Side-chain swaps in a minibinder against a DUF86 protein

The target is a DUF86 domain-containing protein from Gammaproteobacteria. Its site is a mostly helical surface that mixes aromatic, aliphatic and charged side chains.

Target sequence: MKYHETAGLQLYLTEATKHKQDYCQQLDELRAELAQGELRRRDYLAIERLLQILTELSIGLAKHCLKKCQQQAAADAYQTFAQLHLHGLITADELVQWRQIIGMRNGLVHDYLNIDINIVRSIVAQGRYHVLAAFCDKAIEFLRR

Starting binder, 92 residues: SLPVSEEEINALVEDPEALQEFFEKLLDGFTSADEVREALEEVLEVAGEKVLFQGGGQLYELLDDIEEAKSFEEAKQAVLDKFREIIEDRRQ

Folding the sequences together gives this model.
């Protein structure tokens, strides 16, 4: 088993790091704007897209972490995180958070036009998207070991 | 370089079956693993962000598979195997 980064993994992790930083910066700016007044409808659509992208990035990174741990893929996104918990990469409390995040992600995929704007507003206002960024950082660090 | 525009590359990465056909056509004209790697690198340079959010960046994994290949035939097989995986994942 290789212990060092390969060219493909290095490029993937470099791109993941760059884009995670960019998306979080955009959400931070939108959070600051929301603190000064209600956002426009198009801003909430952008927030939904940014949250979807960060969630998909997190799931992709989680799949890579699990491959490093056990060489086998899990059945779905939630099971990926559940198995990472069994390997000790995330805590039980973090797994509960991921059940909620994946539940929300499934809603975004199935009911794209019916997302509750109050939920989206709350996620940005409270900075809850930082949970996604924190996992991305942890996963990237783990993959570079 | 590749016989398609950047706009066409961006469209291809969103359609795995079209991208597969594109690579199969390129492979017919290649004779070395380096050519396979260079073609994939150009796709990733243009459309890597889109690939990042699809199946955990499986085309980035393919880059490593090609790097590990010991011959053009192994590199060609790595491409074909990866696209089978991508397309089957999409259909589930």
């Amino acid at each position: 088993m290789k212990y060092h980064e390969t060219a493909g993994l290095q490029l993937y992790l470099t791109e993941a790091t760059k884009h995670k930083q960019d998306y979080c910066q955009q959400l931070d700016e939108l959070r600051a704007e929301l603190a000064q007044g209600e956002l426009r409808r198009r801003d909430y659509l952008a927030i939904e897209r940014l949250l979807q992208i960060l969630t998909e990035l997190s799931i992709g990174l989680a799949k890579h972490c699990l491959k490093k741990c056990q060489q086998q893929a899990a059945a779905d996104a939630y099971q990926t995180f559940a198995q990472l918990h069994l390997h000790g990469l995330i805590t039980a409390d973090e797994l509960v958070q991921w059940r909620q995040i994946i539940g929300m992600r499934n809603g975004l995929v199935h009911d794209y036009l019916n997302i509750d704007i109050n939920i989206v507003r709350s996620i940005v206002a409270q900075g809850r998207y930082h949970v996604l960024a924190a996992f991305c950082d942890k996963a990237i660090e783990f993959l570079r070991r | 370089s590749l016989p398609v525009s950047e706009e066409e590359i961006n469209a291809l990465v969103e359609d795995p079956e079209a991208l597969q056909e594109f690579f199969e056509k390129l492979l017919d004209g290649f004779t070395s693993a380096d050519e396979v790697r260079e073609a994939l690198e150009e796709v990733l340079e243009v459309a890597g962000e889109k690939v990042l959010f699809q199946g955990g960046g499986q085309l980035y994994e393919l880059l490593d598979d090609i790097e590990e290949a010991k011959s053009f035939e192994e590199a060609k097989q790595a491409v074909l195997d990866k696209f089978r995986e991508i397309i089957e994942d999409r259909r589930q």

At the start, the binder's helix 3 sets E49, L52 and F53 against a patch around target H19, Y23 and L57. Helix 4 lays Y60 on target L11, Y12 and E15, and D64 beside target G8 and L9. All structures and outcomes here are computed predictions, and real binding may differ. Each mutant is compared with the parent, the best design so far. Swapped residues belong to the binder, and their contact partners to the target.

1. Q: E49 rests on target H19 and hydrogen-bonds to Y23, while L63 in helix 4 covers target G8. What follows from E49->L with L63->N?
A: Binding is predicted to be far worse. The mutant cannot be placed reliably on the target. Losing a hydrogen bond, losing a nonpolar contact, or both could be responsible.

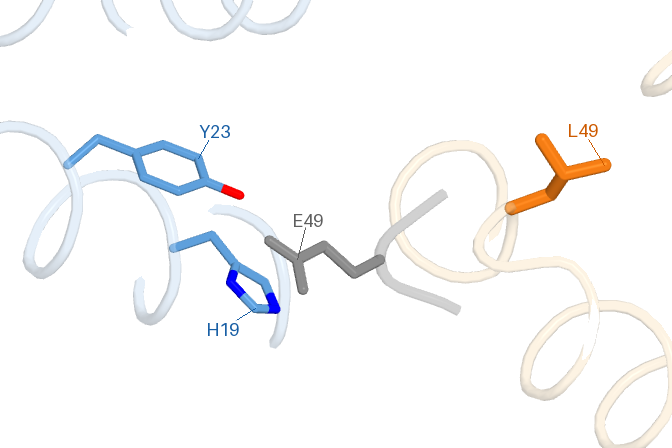
E49->L is overlaid on the parent's pose by target H19 and Y23, with the old side chain gray, the new one orange and target residues blue. These views use one predicted model apiece and draw its polar contacts as dashes; the text counts only contacts that most of the models share.

2. Q: L52 nestles among target Y12, E15, A16, H19 and L57. How does L52->M fare?
A: It is inferior by the score. Methionine touches the same residues, so the contacts do not explain the loss, though branched, less flexible leucine may fit more snugly.

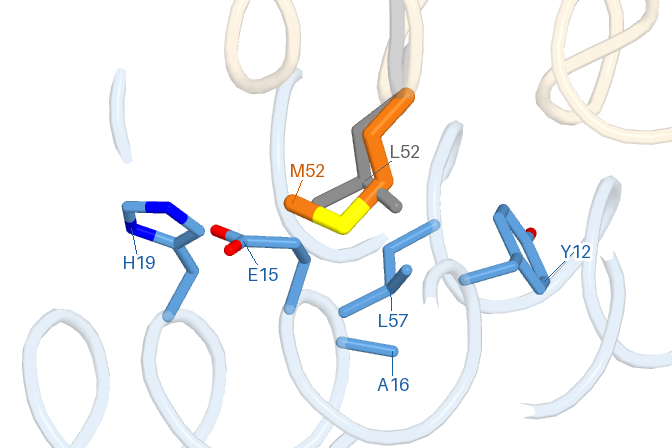
L52->M is shown among target Y12, E15, A16, H19 and L57.

3. Q: E49 meets target H19 and Y23, and the backbone of loop residue G56 hydrogen-bonds to target H64. What about E49->S with G56->N?
A: The predicted loss is large, and no trustworthy pose emerges. Serine is probably too short to reach Y23, and the loop may need glycine's flexibility.

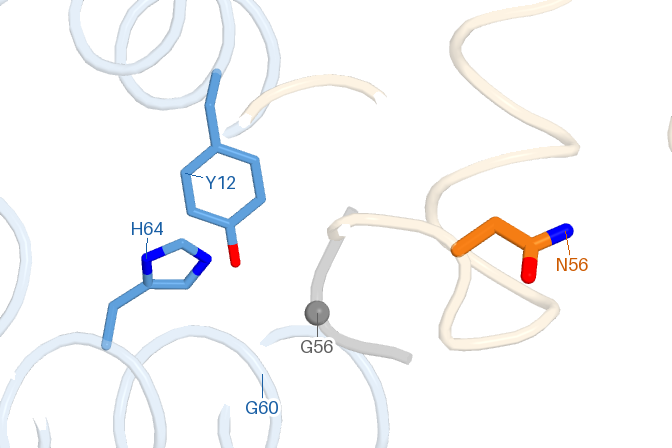
G56->N is overlaid on the parent's pose near target Y12, G60 and H64.

4. Q: E61 in helix 4 lies on target H64 and forms a salt bridge with K67, while D89 in helix 5 has no lasting contact. What do E61->T and D89->E do?
A: They are predicted to boost binding, and this mutant becomes the parent. T61 only grazes H64, but E89 gains a salt bridge with target K63. Glutamate's extra reach may explain the gain, although neither swap is tested alone.

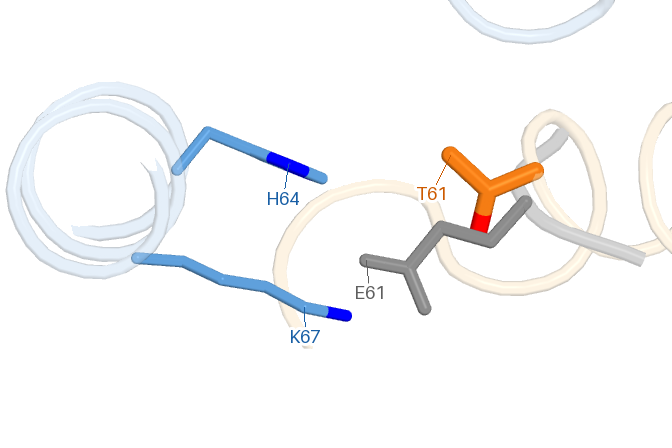
E61->T is shown beside target H64 and K67.

5. Q: E49 contacts target H19 and Y23, and L52 contacts Y12, E15, A16 and H19. How does E49->D with L52->T compare?
A: It is predicted to bind worse. D49 just brushes E15 and H19, and T52 skims H19. The binder shifts, and its F53 leaves target Y23 and L57. Both new side chains seem too short for this patch.

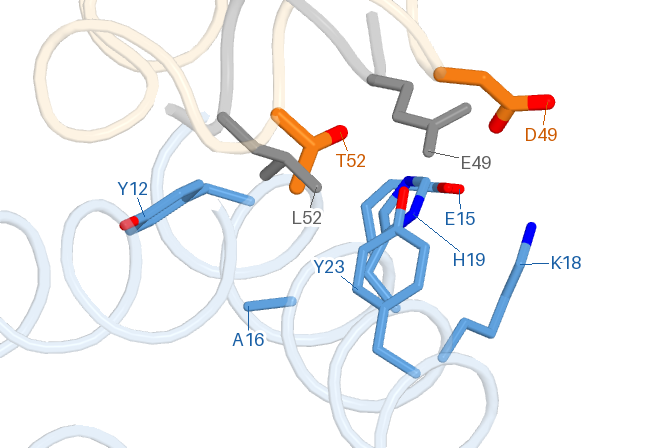
L52->T and E49->D are shown with target Y12, E15, A16, H19 and Y23.

6. Q: E38 in helix 3 has no regular partner, while D64 sits against target G8 and hydrogen-bonds to the G8 and L9 backbone. What comes of E38->V with D64->L?
A: The mutant is far inferior by the score, with no dependable pose. Leucine's side chain cannot make those hydrogen bonds, which is the likelier cause.

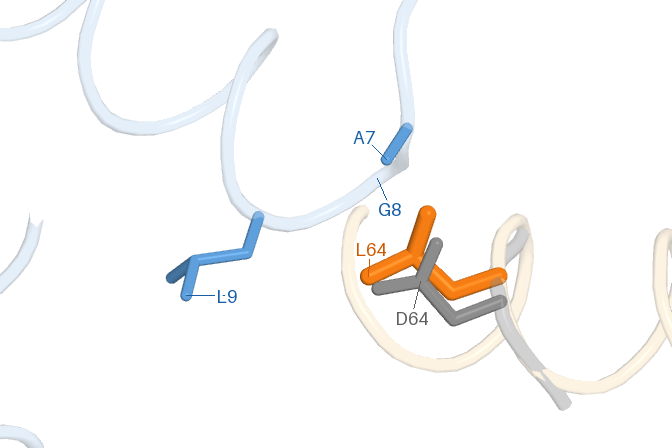
D64->L is overlaid on the parent's pose by target A7, G8 and L9.

7. Q: R37 in helix 3 grazes target H4, and D64 holds the backbone of G8 and L9. What happens with R37->E and D64->I?
A: A large loss is predicted, and the binder's placement is uncertain. Isoleucine offers the backbone no polar partner, though the charge reversal at 37 may also contribute.

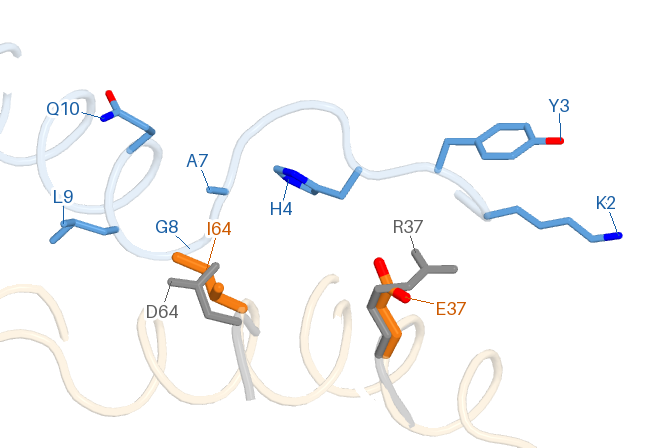
D64->I and R37->E are overlaid on the parent's pose near target H4, G8 and L9.

8. Q: E41 in helix 3 leans on target H4, and E49 engages H19 and Y23. What is the effect of E41->W with E49->Y?
A: The pair is predicted to diminish binding sharply. In a shifted pose, W41 meets target L11, and Y49 keeps H19 without the bond to Y23. Binder L52 loses A16, and F53 loses Y23 and L57. The bulky rings may displace helix 3.

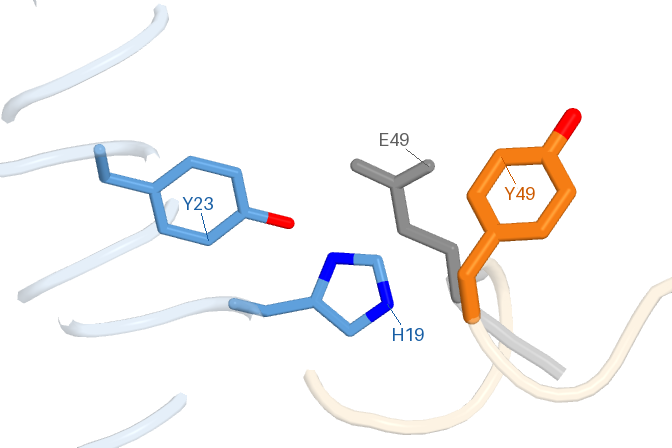
E49->Y is shown with target H19 and Y23.

9. Q: E49 bonds to target Y23, and L52 fills the space by Y12, E15, A16 and H19. How does E49->S with L52->T turn out?
A: It is predicted to bind far worse. S49 makes a backbone hydrogen bond with H19, T52 touches H19 alone, and binder F53 loses Y23 and L57. Small polar residues apparently leave the patch underfilled.

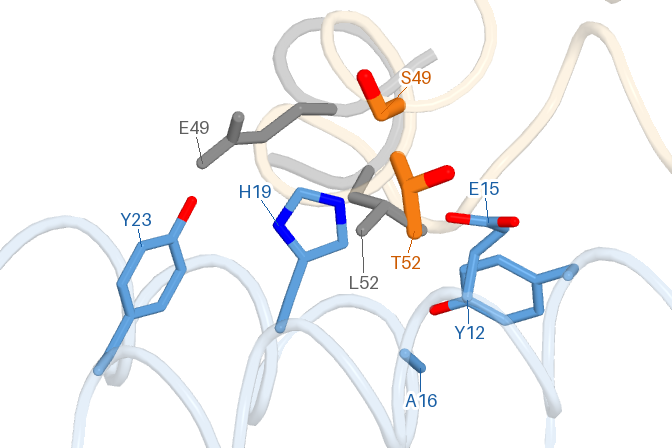
L52->T and E49->S are shown with target Y12, E15, A16, H19 and Y23.

10. Q: F53 presses on target Y23, I53 and L57, and D64 bonds to G8 and L9. What do F53->P and D64->E bring?
A: They bring a large predicted loss and no reliable pose. Proline removes the ring and may distort helix 3, while glutamate may be too long for the backbone bonds.

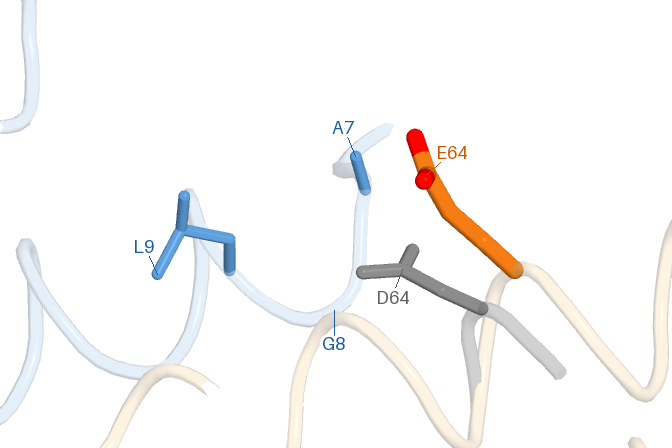
D64->E is overlaid on the parent's pose by target A7, G8 and L9.

11. Q: E67 in helix 4 makes no consistent target contact. What does E67->K do?
A: By the score, it is far inferior. Lysine finds no steady partner either, so the contacts give no explanation. Longer-range charge effects are one possibility.

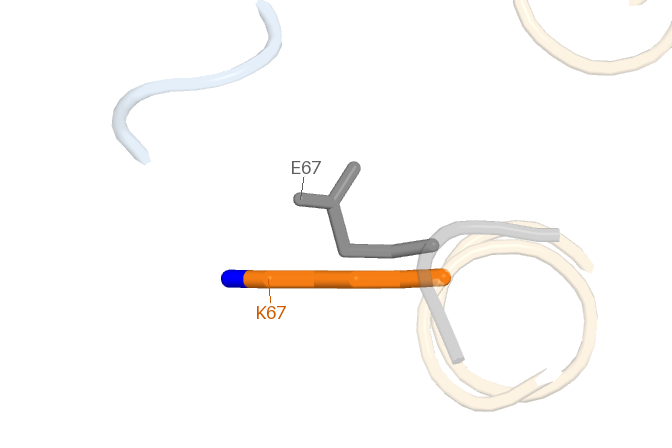
E67->K is shown with no target residue close enough to draw.

12. Q: F53 lies against target Y23, I53 and L57. What is the result of F53->Y?
A: The result is a predicted gain, and the swap passes into the parent. Y53 touches target I53 and E56, and binder Q92 now reaches target D76. The hydroxyl may suit the patch's polar edge while the ring preserves packing.

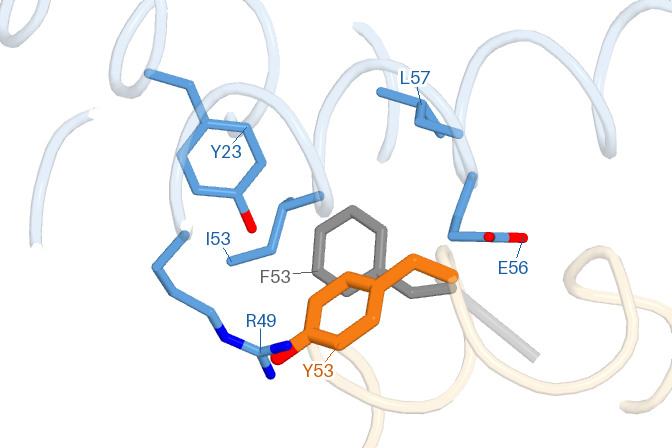
F53->Y is shown among target Y23, R49, I53, E56 and L57.

13. Q: E49 touches target H19 and Y23, hydrogen-bonding to the latter. How does E49->N fare?
A: This single swap is predicted to diminish binding greatly. N49 makes only glancing contact with both, suggesting that glutamate's length, charge or both matter.

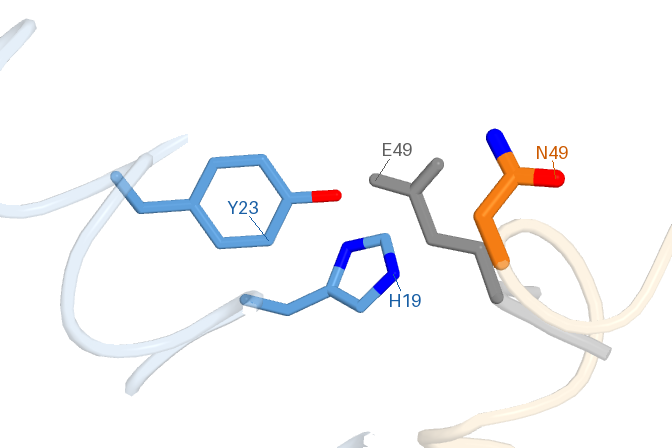
E49->N is shown with target H19 and Y23.

14. Q: L52 sits among target Y12, E15, A16 and H19, and D64 bonds to G8 and L9. What about L52->Q with D64->H?
A: Predicted binding is far worse, with no convincing pose. Glutamine may be too polar for leucine's niche, and histidine may replace aspartate's bonds poorly.

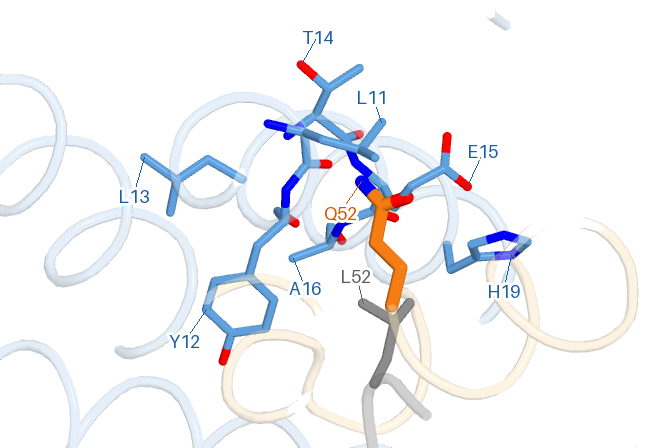
L52->Q is overlaid on the parent's pose near target Y12, E15, A16 and H19.

15. Q: E49 contacts target H19 and Y23, and Y53 contacts target I53 and E56. What follows from E49->D with Y53->F?
A: The mutant is far inferior by the score. F53 meets target H19, Y23, I53 and L57, but D49 scarcely reaches H19. The pose moves, parting binder T61 from L9 and Q92 from D76. Keeping the charge at 49 seems insufficient, and undoing the tyrosine probably adds to the loss.

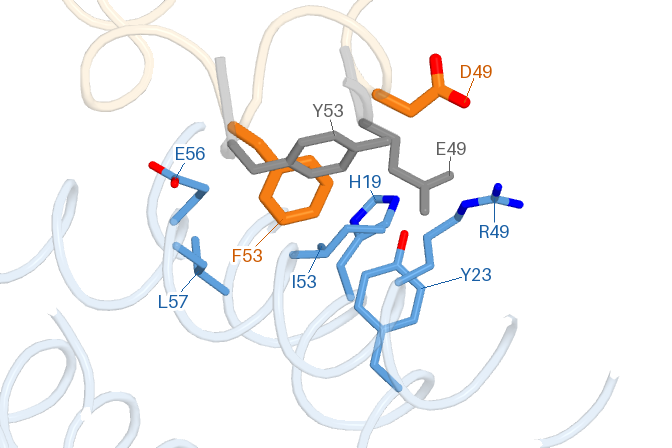
Y53->F and E49->D are shown with target H19, Y23, I53, E56 and L57.

16. Q: Binder F23 in helix 2 and V46 in helix 3 have no stable target contacts. What do F23->W and V46->I do?
A: The mutant is superior by the score and becomes the parent. Neither new residue steadily touches the target, so their contacts cannot explain it. One or both may improve the binder's internal packing.

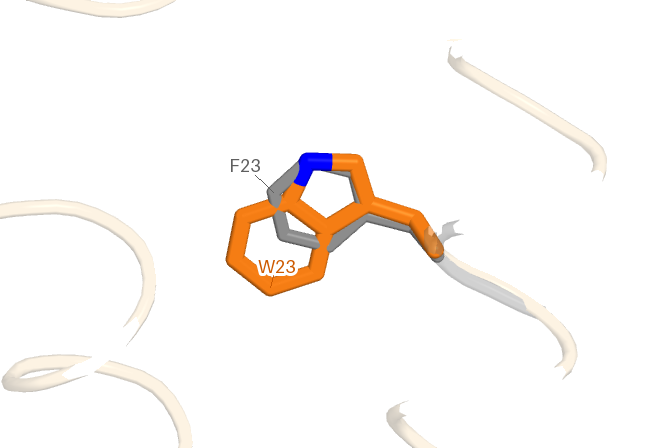
F23->W is shown with no target residue close enough to draw.

17. Q: In this parent, E49 still meets target H19 and Y23, and Y53 meets target I53 and E56. How do E49->D and Y53->F fare here?
A: The predicted loss is again large. D49 only brushes H19, although F53 contacts H19, Y23, I53 and L57, and binder L52 gains L57. Binder Q58 and E85 lose their bonds to target K67. Extra nonpolar contact apparently cannot offset the lost polar bonds.

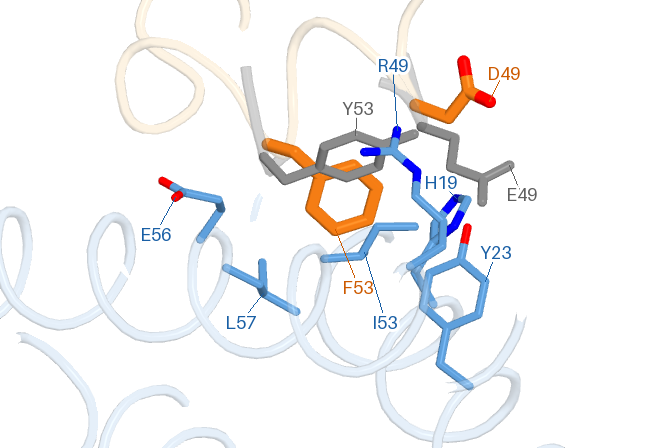
Y53->F and E49->D are shown near target H19, Y23, I53, E56 and L57.

The best design is mutant 16, which carries F23->W, V46->I, F53->Y, E61->T and D89->E and is predicted to bind far better than the start.

Final sequence: SLPVSEEEINALVEDPEALQEFWEKLLDGFTSADEVREALEEVLEIAGEKVLYQGGGQLYTLLDDIEEAKSFEEAKQAVLDKFREIIEERRQ

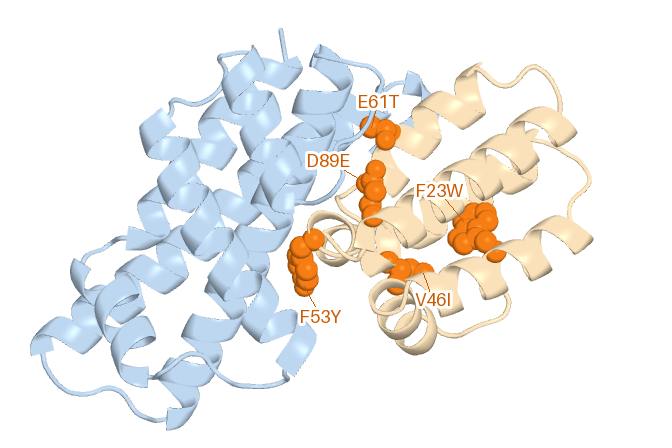
The final complex is shown with the target pale blue, the binder pale orange and side chains that differ from the start as orange spheres.

On the binder's helix 3, the predictions favor glutamate at 49 to reach target Y23, leucine at 52 among target Y12, E15, A16 and H19, and tyrosine at 53 against target I53 and E56. They also favor keeping D64 for the target's G8 and L9 backbone, although it is only ever swapped alongside another residue.

Binder G56, Y60, T61 and L63 fill out the interface, with their individual worth untested. Polar partners meet the target's lysines: Q58 and E85 at target K67, and E89 and Q92 at target K63. Away from the interface, binder W23 and I46 are favored as a pair.

The predictions argue against shorter, nonpolar or bulky residues at binder position 49, methionine or polar residues at 52, and lysine at 67. Proline at 53 is probably best avoided too.